# Mutating a minibinder against a Plectus sambesii CARD domain-containing protein

The target is a CARD domain-containing protein from Plectus sambesii.

Target sequence: MDEINKRTLQLSTEMLVNDLLLSEAGIYAEMEAIPKINELLNQVEQKEKNESRKAAVEYLLAELQQFSNAAYHIFMDAIEKTGQKDIADKIIKEIRPNAVHLVLQEKKAKSG

Starting binder: MTKEEKKEKMEEAAKKIIKKEKGEEEVEKFEKVMKSAKGRLKLEDIVELVVELVGEEAKEELEKILEKLQ

Structure prediction before any mutation:
Amino acid sequence: MDEINKRTLQLSTEMLVNDLLLSEAGIYAEMEAIPKINELLNQVEQKEKNESRKAAVEYLLAELQQFSNAAYHIFMDAIEKTGQKDIADKIIKEIRPNAVHLVLQEKKAKSG
Amino acid sequence: MTKEEKKEKMEEAAKKIIKKEKGEEEVEKFEKVMKSAKGRLKLEDIVELVVELVGEEAKEELEKILEKLQ
């Protein structure tokens, strides 16, 4: 996925680890639309069951960055659809603008 | 041509390719992804999605279409 989308997930990780609900909110069903996601979702679900929700969220966010931009947008839609719109709004309205700024700043530093 | 018109043409081309290579069931998967993305995908993202669904053999045809729409 694009650097802005990756950076947005990276900057959101602390909040998502603390606040994002997985099985409890039914997010896995909403993420099944992502191409080739089923094995990852099975692994995340097993981590939630066997370790913790927080460990599962960390694992999901690390691995999801290897997926497409479509995966990013479906994940954001899944958060909203599972009754967690306040989380989605924070990412879109507060965190993503910072990610955009940082990515552009990094590109200028490399060219400059 | 507007960005919306370009996306509509790319989506139509994508559905034809998916139907030809994989069939109508895979077209339905593509349509679900497009609906969930709520119009946020760029033309290049749609190419990536179709390649994920069909495989690399679709890439050359889709990139030709992408060039024509830009």

All structures and binding effects here are predictions drawn from computer-built interfaces, not measurements.

## Round 1: p.Ser36Lys + p.Leu49Val

Does p.Ser36Lys + p.Leu49Val make the starting design less effective at binding? No, it is predicted to be far more effective, and the variant becomes the template, the best design so far and the basis for further mutations.

On the binder's second helix, Ser36 only grazes the target. The longer, positive Lys36 forms salt bridges with target Glu30 and Asp77, hydrogen-bonds to the Glu30 backbone and packs against Ala33 and Ile74, though it lies near the positive Lys81. On the third helix, Val49 keeps little of leucine's contact with target Pro35, which binder Val33 now meets. Lysine looks the likelier contributor, but neither mutation is tested alone.

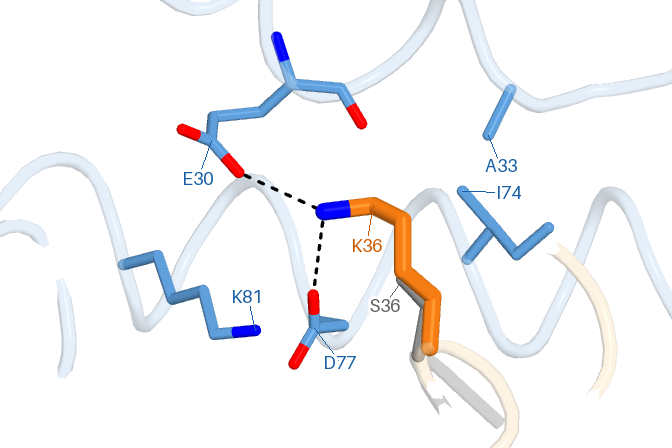
Close-up of p.Ser36Lys (old side chain gray, new orange) with target Glu30, Ala33, Ile74, Asp77 and Lys81 (blue). Each close-up shows one of several predicted models, with close polar atoms joined by dashes; a bond that most other predictions lack is treated as absent in the text.

## Round 2: p.Lys36Trp + p.Glu52Tyr

Is the p.Lys36Trp + p.Glu52Tyr variant a stronger binder than the template? No, it is predicted to be much weaker. No reliable pose emerges. Tryptophan cannot reproduce lysine's salt bridges, and tyrosine adds bulk where binder Glu52 rests against target Pro35; either could be responsible.

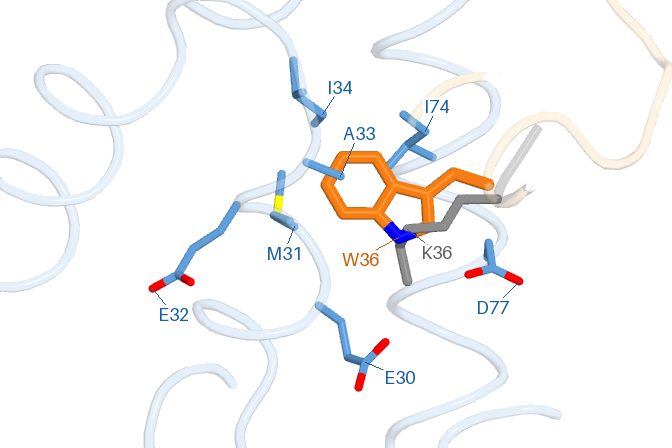
p.Lys36Trp laid onto the template's pose, with target Glu30, Ala33, Ile74 and Asp77.

## Round 3: p.Leu53Tyr

In the model, does p.Leu53Tyr tighten or loosen the complex? It loosens it greatly. Both side chains pack against target Pro35 from the binder's third helix, so the contacts do not explain the loss. A rigid ring may simply fit less well than leucine.

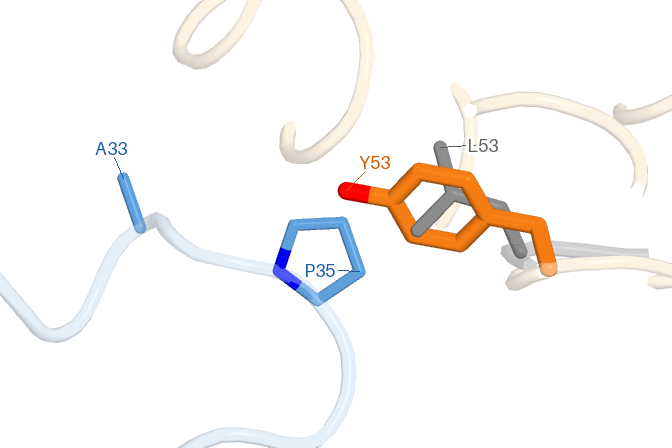
p.Leu53Tyr beside target Ala33 and Pro35.

## Round 4: p.Ala37Glu + p.Leu41Phe

Which way does p.Ala37Glu + p.Leu41Phe shift affinity? Predicted affinity drops steeply, and the binder's placement becomes uncertain. In the template, Ala37 brushes target His73 and Ile74, while Leu41, in the binder's loop, sits against target Ala70. A charge and an aromatic ring may both be awkward on this largely nonpolar patch.

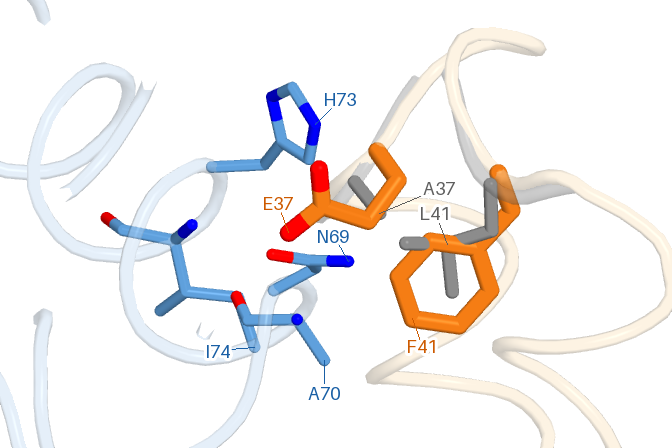
p.Ala37Glu and p.Leu41Phe laid onto the template's pose, with target Asn69, Ala70, His73 and Ile74.

## Round 5: p.Glu48Ala + p.Leu53Phe

Does p.Glu48Ala + p.Leu53Phe leave binding better or worse than the template's? Worse, by prediction. Binder Ala48 retains little of glutamate's contact with target Ser68, while Phe53 reaches target Ile34 as well as Pro35. The binder shifts: its Arg40 gains a salt bridge to target Asp77, but its Lys36 loses the one to Glu30 and its Val33 leaves Pro35. The new contacts apparently fail to repay the old.

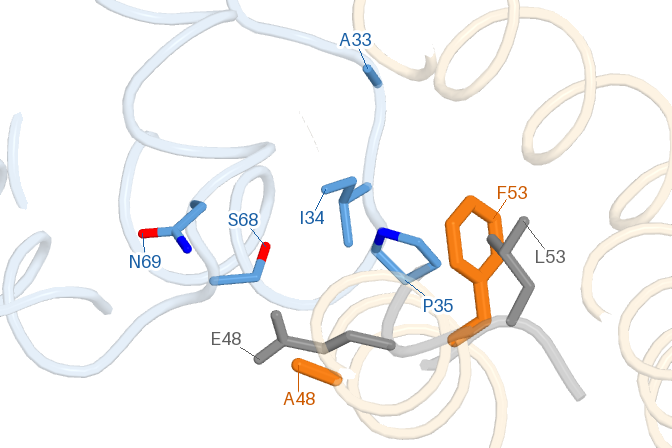
p.Glu48Ala and p.Leu53Phe with target Ile34, Pro35 and Ser68.

## Round 6: p.Lys36Val + p.Ala37Leu + p.Leu41Val

Does p.Lys36Val + p.Ala37Leu + p.Leu41Val make the binder less effective? Yes, far less effective in the model, which finds no dependable arrangement. Valine at binder position 36 cannot pair with the target's acids, and the other mutations reshape the surface facing target Ala70 and Ile74. Their effects cannot be separated.

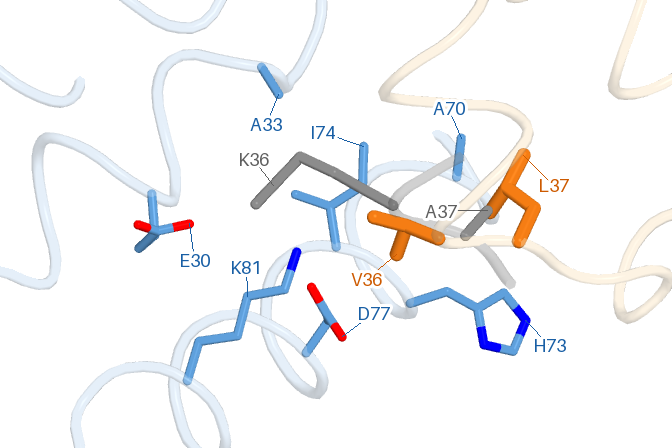
p.Lys36Val and p.Ala37Leu with target Glu30, Ala70, Ile74 and Asp77.

## Round 7: p.Arg40Ile

Is the p.Arg40Ile variant a stronger binder than the template? No, it is expected to be far weaker. This binder loop residue lies against target His73 before and after, so the contacts offer no clear cause. A long, flexible, polar side chain may suit the site better than a branched hydrocarbon.

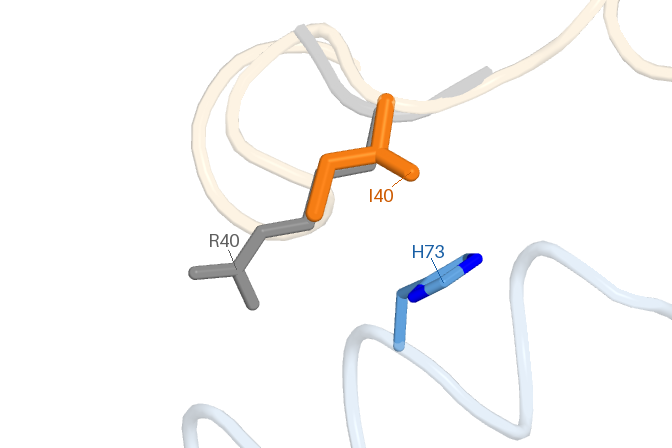
p.Arg40Ile beside target His73.

## Round 8: p.Lys32Ile + p.Glu48Asp + p.Leu53Phe

Does p.Lys32Ile + p.Glu48Asp + p.Leu53Phe tighten or loosen the modelled complex? It loosens it. Binder Ile32 gives up lysine's contact with target Ala33, Asp48 scarcely reaches target Ser68, and Phe53 again meets target Ile34 and Pro35. The binder shifts, parting its Lys36 from target Ile74 and breaking the Glu30 salt bridge. The echo of round 5 points to phenylalanine or the shortened residue 48, common to both.

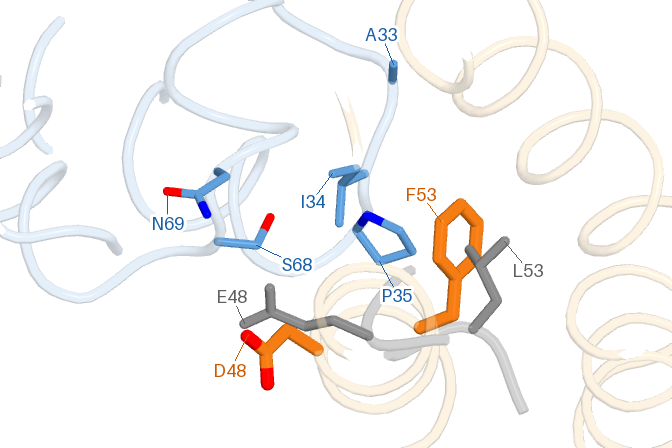
p.Glu48Asp and p.Leu53Phe with target Ile34, Pro35 and Ser68.

## Round 9: p.Ala37Ile + p.Leu41Ile

In which direction does p.Ala37Ile + p.Leu41Ile move affinity? Sharply downward, according to the prediction. Binder Ile37 now packs against target Ala70, and residue 41 trades Ala70 for His73. Both mutations are nonpolar, which suggests that shape matters here as well as hydrophobicity.

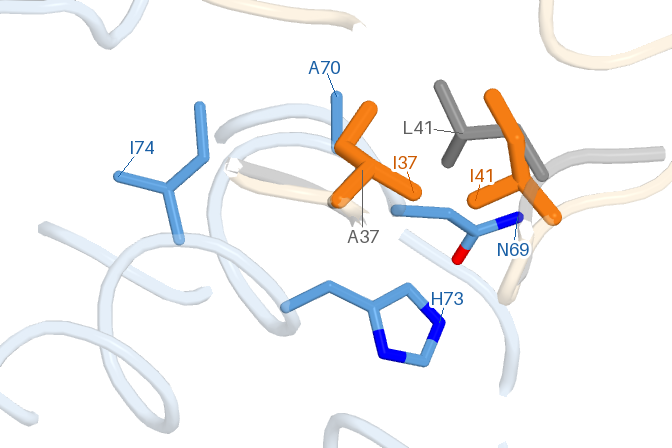
p.Ala37Ile and p.Leu41Ile with target Ala70, His73 and Ile74.

## Round 10: p.Lys32Glu + p.Lys36Asn + p.Lys38Leu

Does p.Lys32Glu + p.Lys36Asn + p.Lys38Leu leave binding better or worse? Predicted binding is much worse, with no trustworthy pose. The binder loses Lys32, which touches target Ala33, and both lysines that pair with target Glu30, Asp77 and Glu80. Stripping positive charge from a face that meets these acids is a plausible cause.

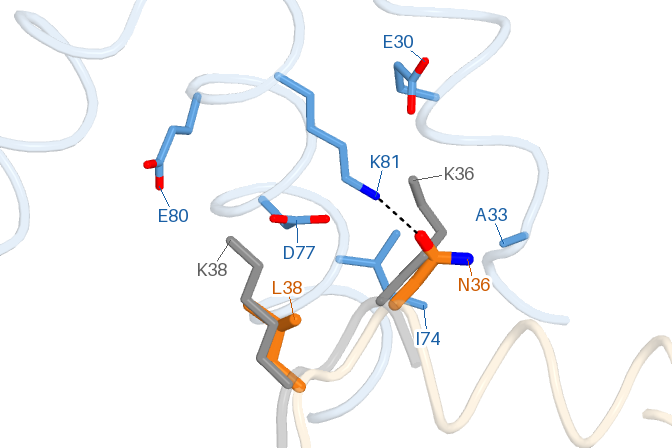
p.Lys36Asn and p.Lys38Leu with target Glu30, Asp77 and Glu80.

## Round 11: p.Leu41Val + p.Glu48Arg + p.Leu53Ala

Does p.Leu41Val + p.Glu48Arg + p.Leu53Ala render the binder less effective? Yes, the model makes it far less effective. Binder Val41 still meets target Ala70, and Arg48 adds a hydrogen bond to the target's Gln66 backbone, but Ala53 hardly reaches target Pro35. As the pose moves, binder Val33 leaves target Pro35 and Ile74, and the salt bridge to target Glu30 breaks. Shrinking both leucines may remove support for the original fit.

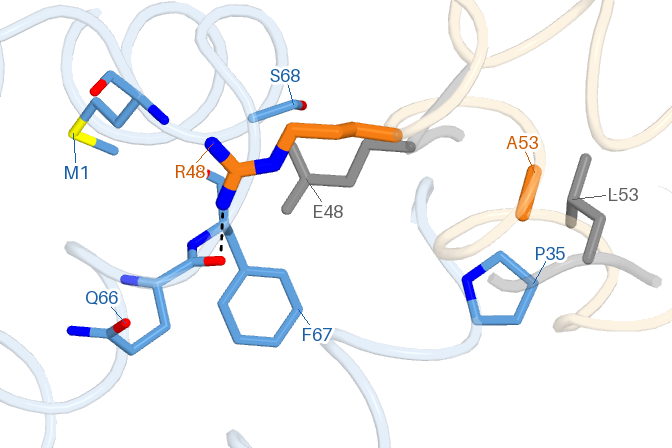
p.Glu48Arg and p.Leu53Ala, the old binder laid onto the new pose, with target Pro35, Gln66 and Ser68.

## Round 12: p.Leu41Arg

Is the p.Leu41Arg variant a stronger binder than the template? No, it is computed to be much weaker, and its position on the target is unresolved. This mutation alone is enough, probably because a long, charged side chain cannot replace leucine's snug fit against target Ala70.

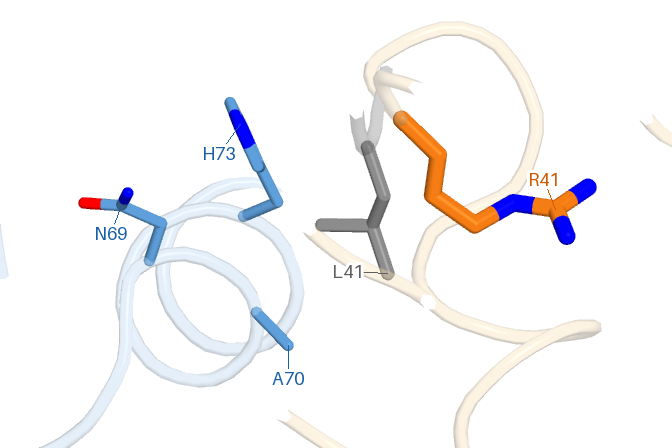
p.Leu41Arg with target Asn69, Ala70 and His73.

## Round 13: p.Arg40Asn + p.Asp45Glu

In the model, does p.Arg40Asn + p.Asp45Glu tighten or loosen the complex? It loosens it considerably. Binder Asn40 still touches target His73. On the third helix, Glu45 loses aspartate's hydrogen bond to target Asn69 and lies near the like-charged target Asp2. Binder Glu48 takes up a hydrogen bond to Asn69, apparently without offsetting the changes.

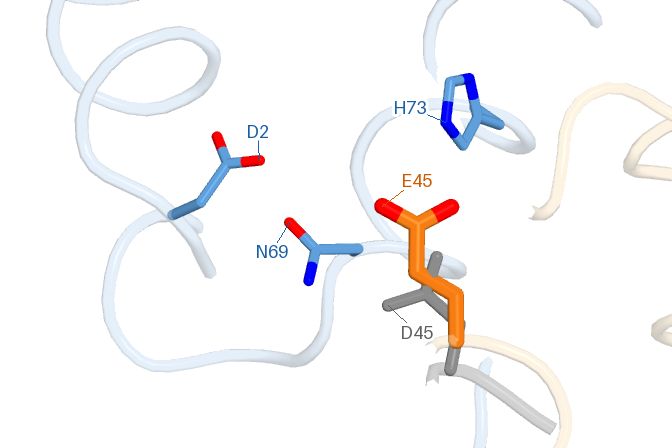
p.Asp45Glu with target Asp2, Asn69 and His73.

## Round 14: p.Val33Trp

Which way does p.Val33Trp shift affinity? Predicted affinity falls a long way, and no convincing complex forms. From the binder's second helix, Val33 contacts both Pro35 and Ile74 of the target. Tryptophan is probably too large for that space.

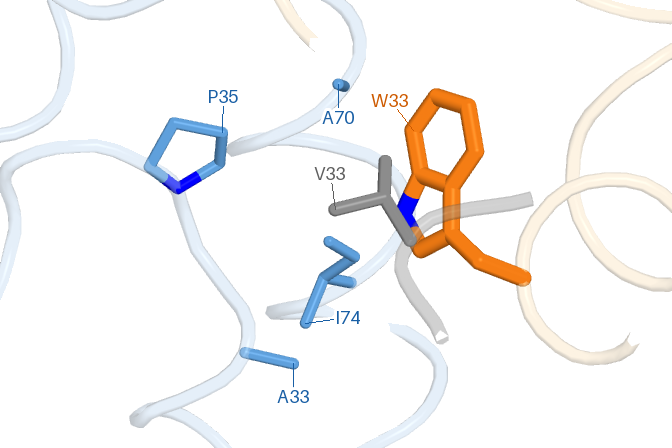
p.Val33Trp with target Ala33, Pro35, Ala70 and Ile74.

## Round 15: p.Glu52Asp

Does p.Glu52Asp leave binding better or worse than the template's? Predicted binding is better, and this variant becomes the template. Binder Asp52 keeps the contact with target Pro35 and adds packing and a salt bridge with the target's Lys36. The shorter side chain seems to place the same charge more usefully beside this target loop.

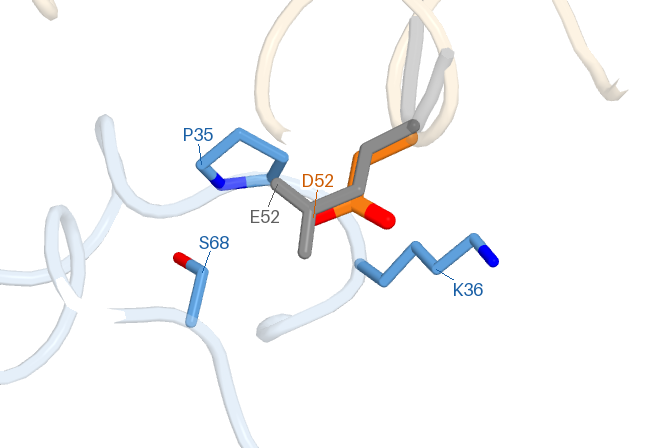
p.Glu52Asp with target Pro35, Lys36 and Ser68.

## Round 16: p.Ala37Val + p.Lys38Arg + p.Glu48Arg

Does p.Ala37Val + p.Lys38Arg + p.Glu48Arg make the binder less effective? No, it is predicted to be more effective, and all three mutations enter the template.

Binder Val37 packs against target Ala70, His73 and Ile74, apparently filling space that alanine leaves open. Arg38 keeps the salt bridges to target Asp77 and Glu80, though it nears the positive Lys81. Arg48 holds on to target Ser68 and hydrogen-bonds to the Gln66 backbone, as in round 11, but here both binder leucines remain. Binder Leu41 also gains contact with target Asn69, while Asp52 loses its salt bridge. No single mutation can be credited.

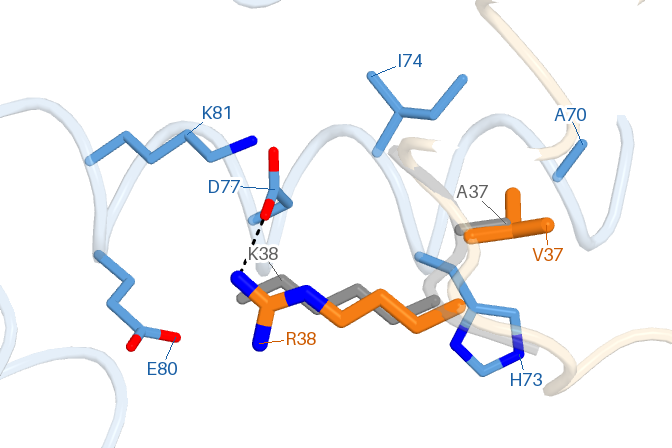
p.Ala37Val and p.Lys38Arg with target Ala70, His73, Ile74, Asp77 and Glu80.

## Round 17: p.Leu41Phe

Is the p.Leu41Phe variant a stronger binder than the template? No, it is modelled as far weaker. Phenylalanine adds target His73 to leucine's contacts with Asn69 and Ala70. However, binder Val37 loses target Ile74, and binder Lys36 loses its hydrogen bond to the target's Glu30 backbone. The ring seems to gain contact at its neighbors' expense.

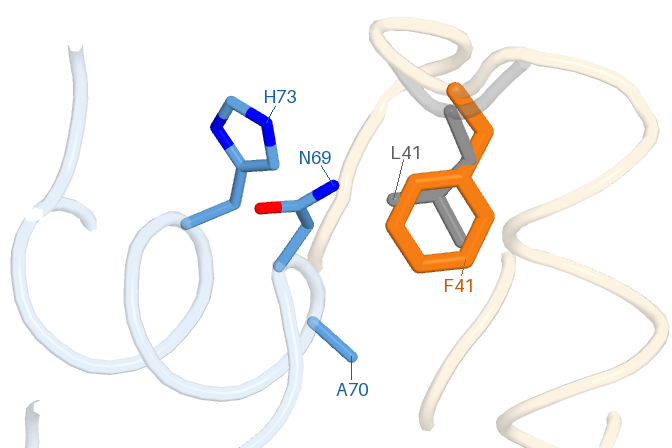
p.Leu41Phe with target Asn69, Ala70 and His73.

## Round 18: p.Arg38Asn + p.Arg40Gln

Does p.Arg38Asn + p.Arg40Gln tighten or loosen the complex? Neither; the modelled strength is about the same, and the template stays. Binder Asn38 makes no lasting contact, giving up the salt bridges to target Asp77 and Glu80 but also escaping Lys81, so attraction and repulsion may partly cancel. Binder Gln40 still lies against target His73, suggesting that position 40 can do without a charge.

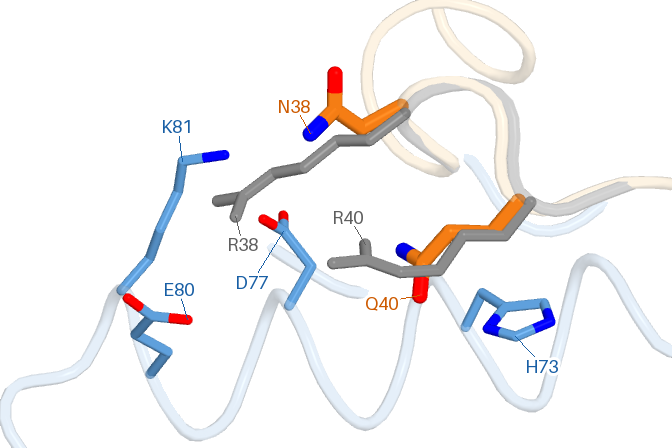
p.Arg38Asn and p.Arg40Gln with target His73, Asp77, Glu80 and Lys81.

## The final template

The best design comes from round 16 and carries p.Ser36Lys + p.Ala37Val + p.Lys38Arg + p.Glu48Arg + p.Leu49Val + p.Glu52Asp. It is predicted to bind far better than the start, with a confidently modelled interface.

Final binder: MTKEEKKEKMEEAAKKIIKKEKGEEEVEKFEKVMKKVRGRLKLEDIVRVVVDLVGEEAKEELEKILEKLQ

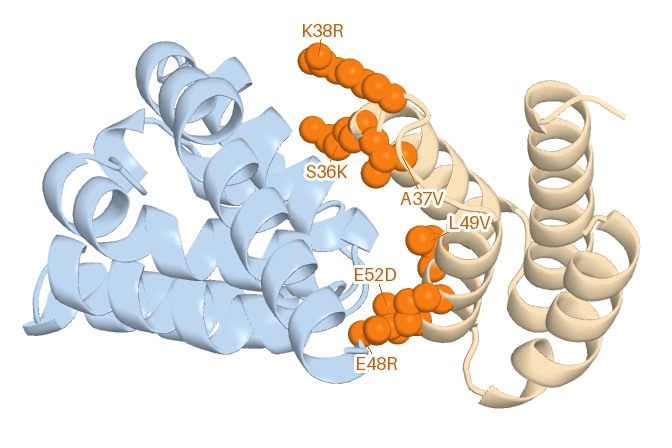
The whole final complex, target pale blue and binder pale orange, with side chains that differ from the start as orange spheres.

## What this target wants from a binder

The predictions favor modestly sized nonpolar side chains against target Pro35, Ala70 and Ile74: binder Val33, Val37, Leu41 and Leu53. Every variant that replaces either leucine fares worse.

Around that core, they favor a long, positive residue at binder position 36, where lysine spans target Glu30 and Asp77, although it is never mutated alone. Binder Asp52 suits the target's Pro35 and Lys36. The favored design also has Asp45 hydrogen-bonding to target Asn69 and Arg48 reaching the target's Gln66 backbone, though neither contribution is isolated. Position 40 appears to want a long polar residue, arginine or glutamine, against target His73, while the salt bridges from position 38 look dispensable.

The predictions argue against aromatic rings at binder positions 33, 41 and 53, arginine at 41, isoleucine at 40, wholesale removal of the positive charge facing the target's acids, and new contacts that displace established ones.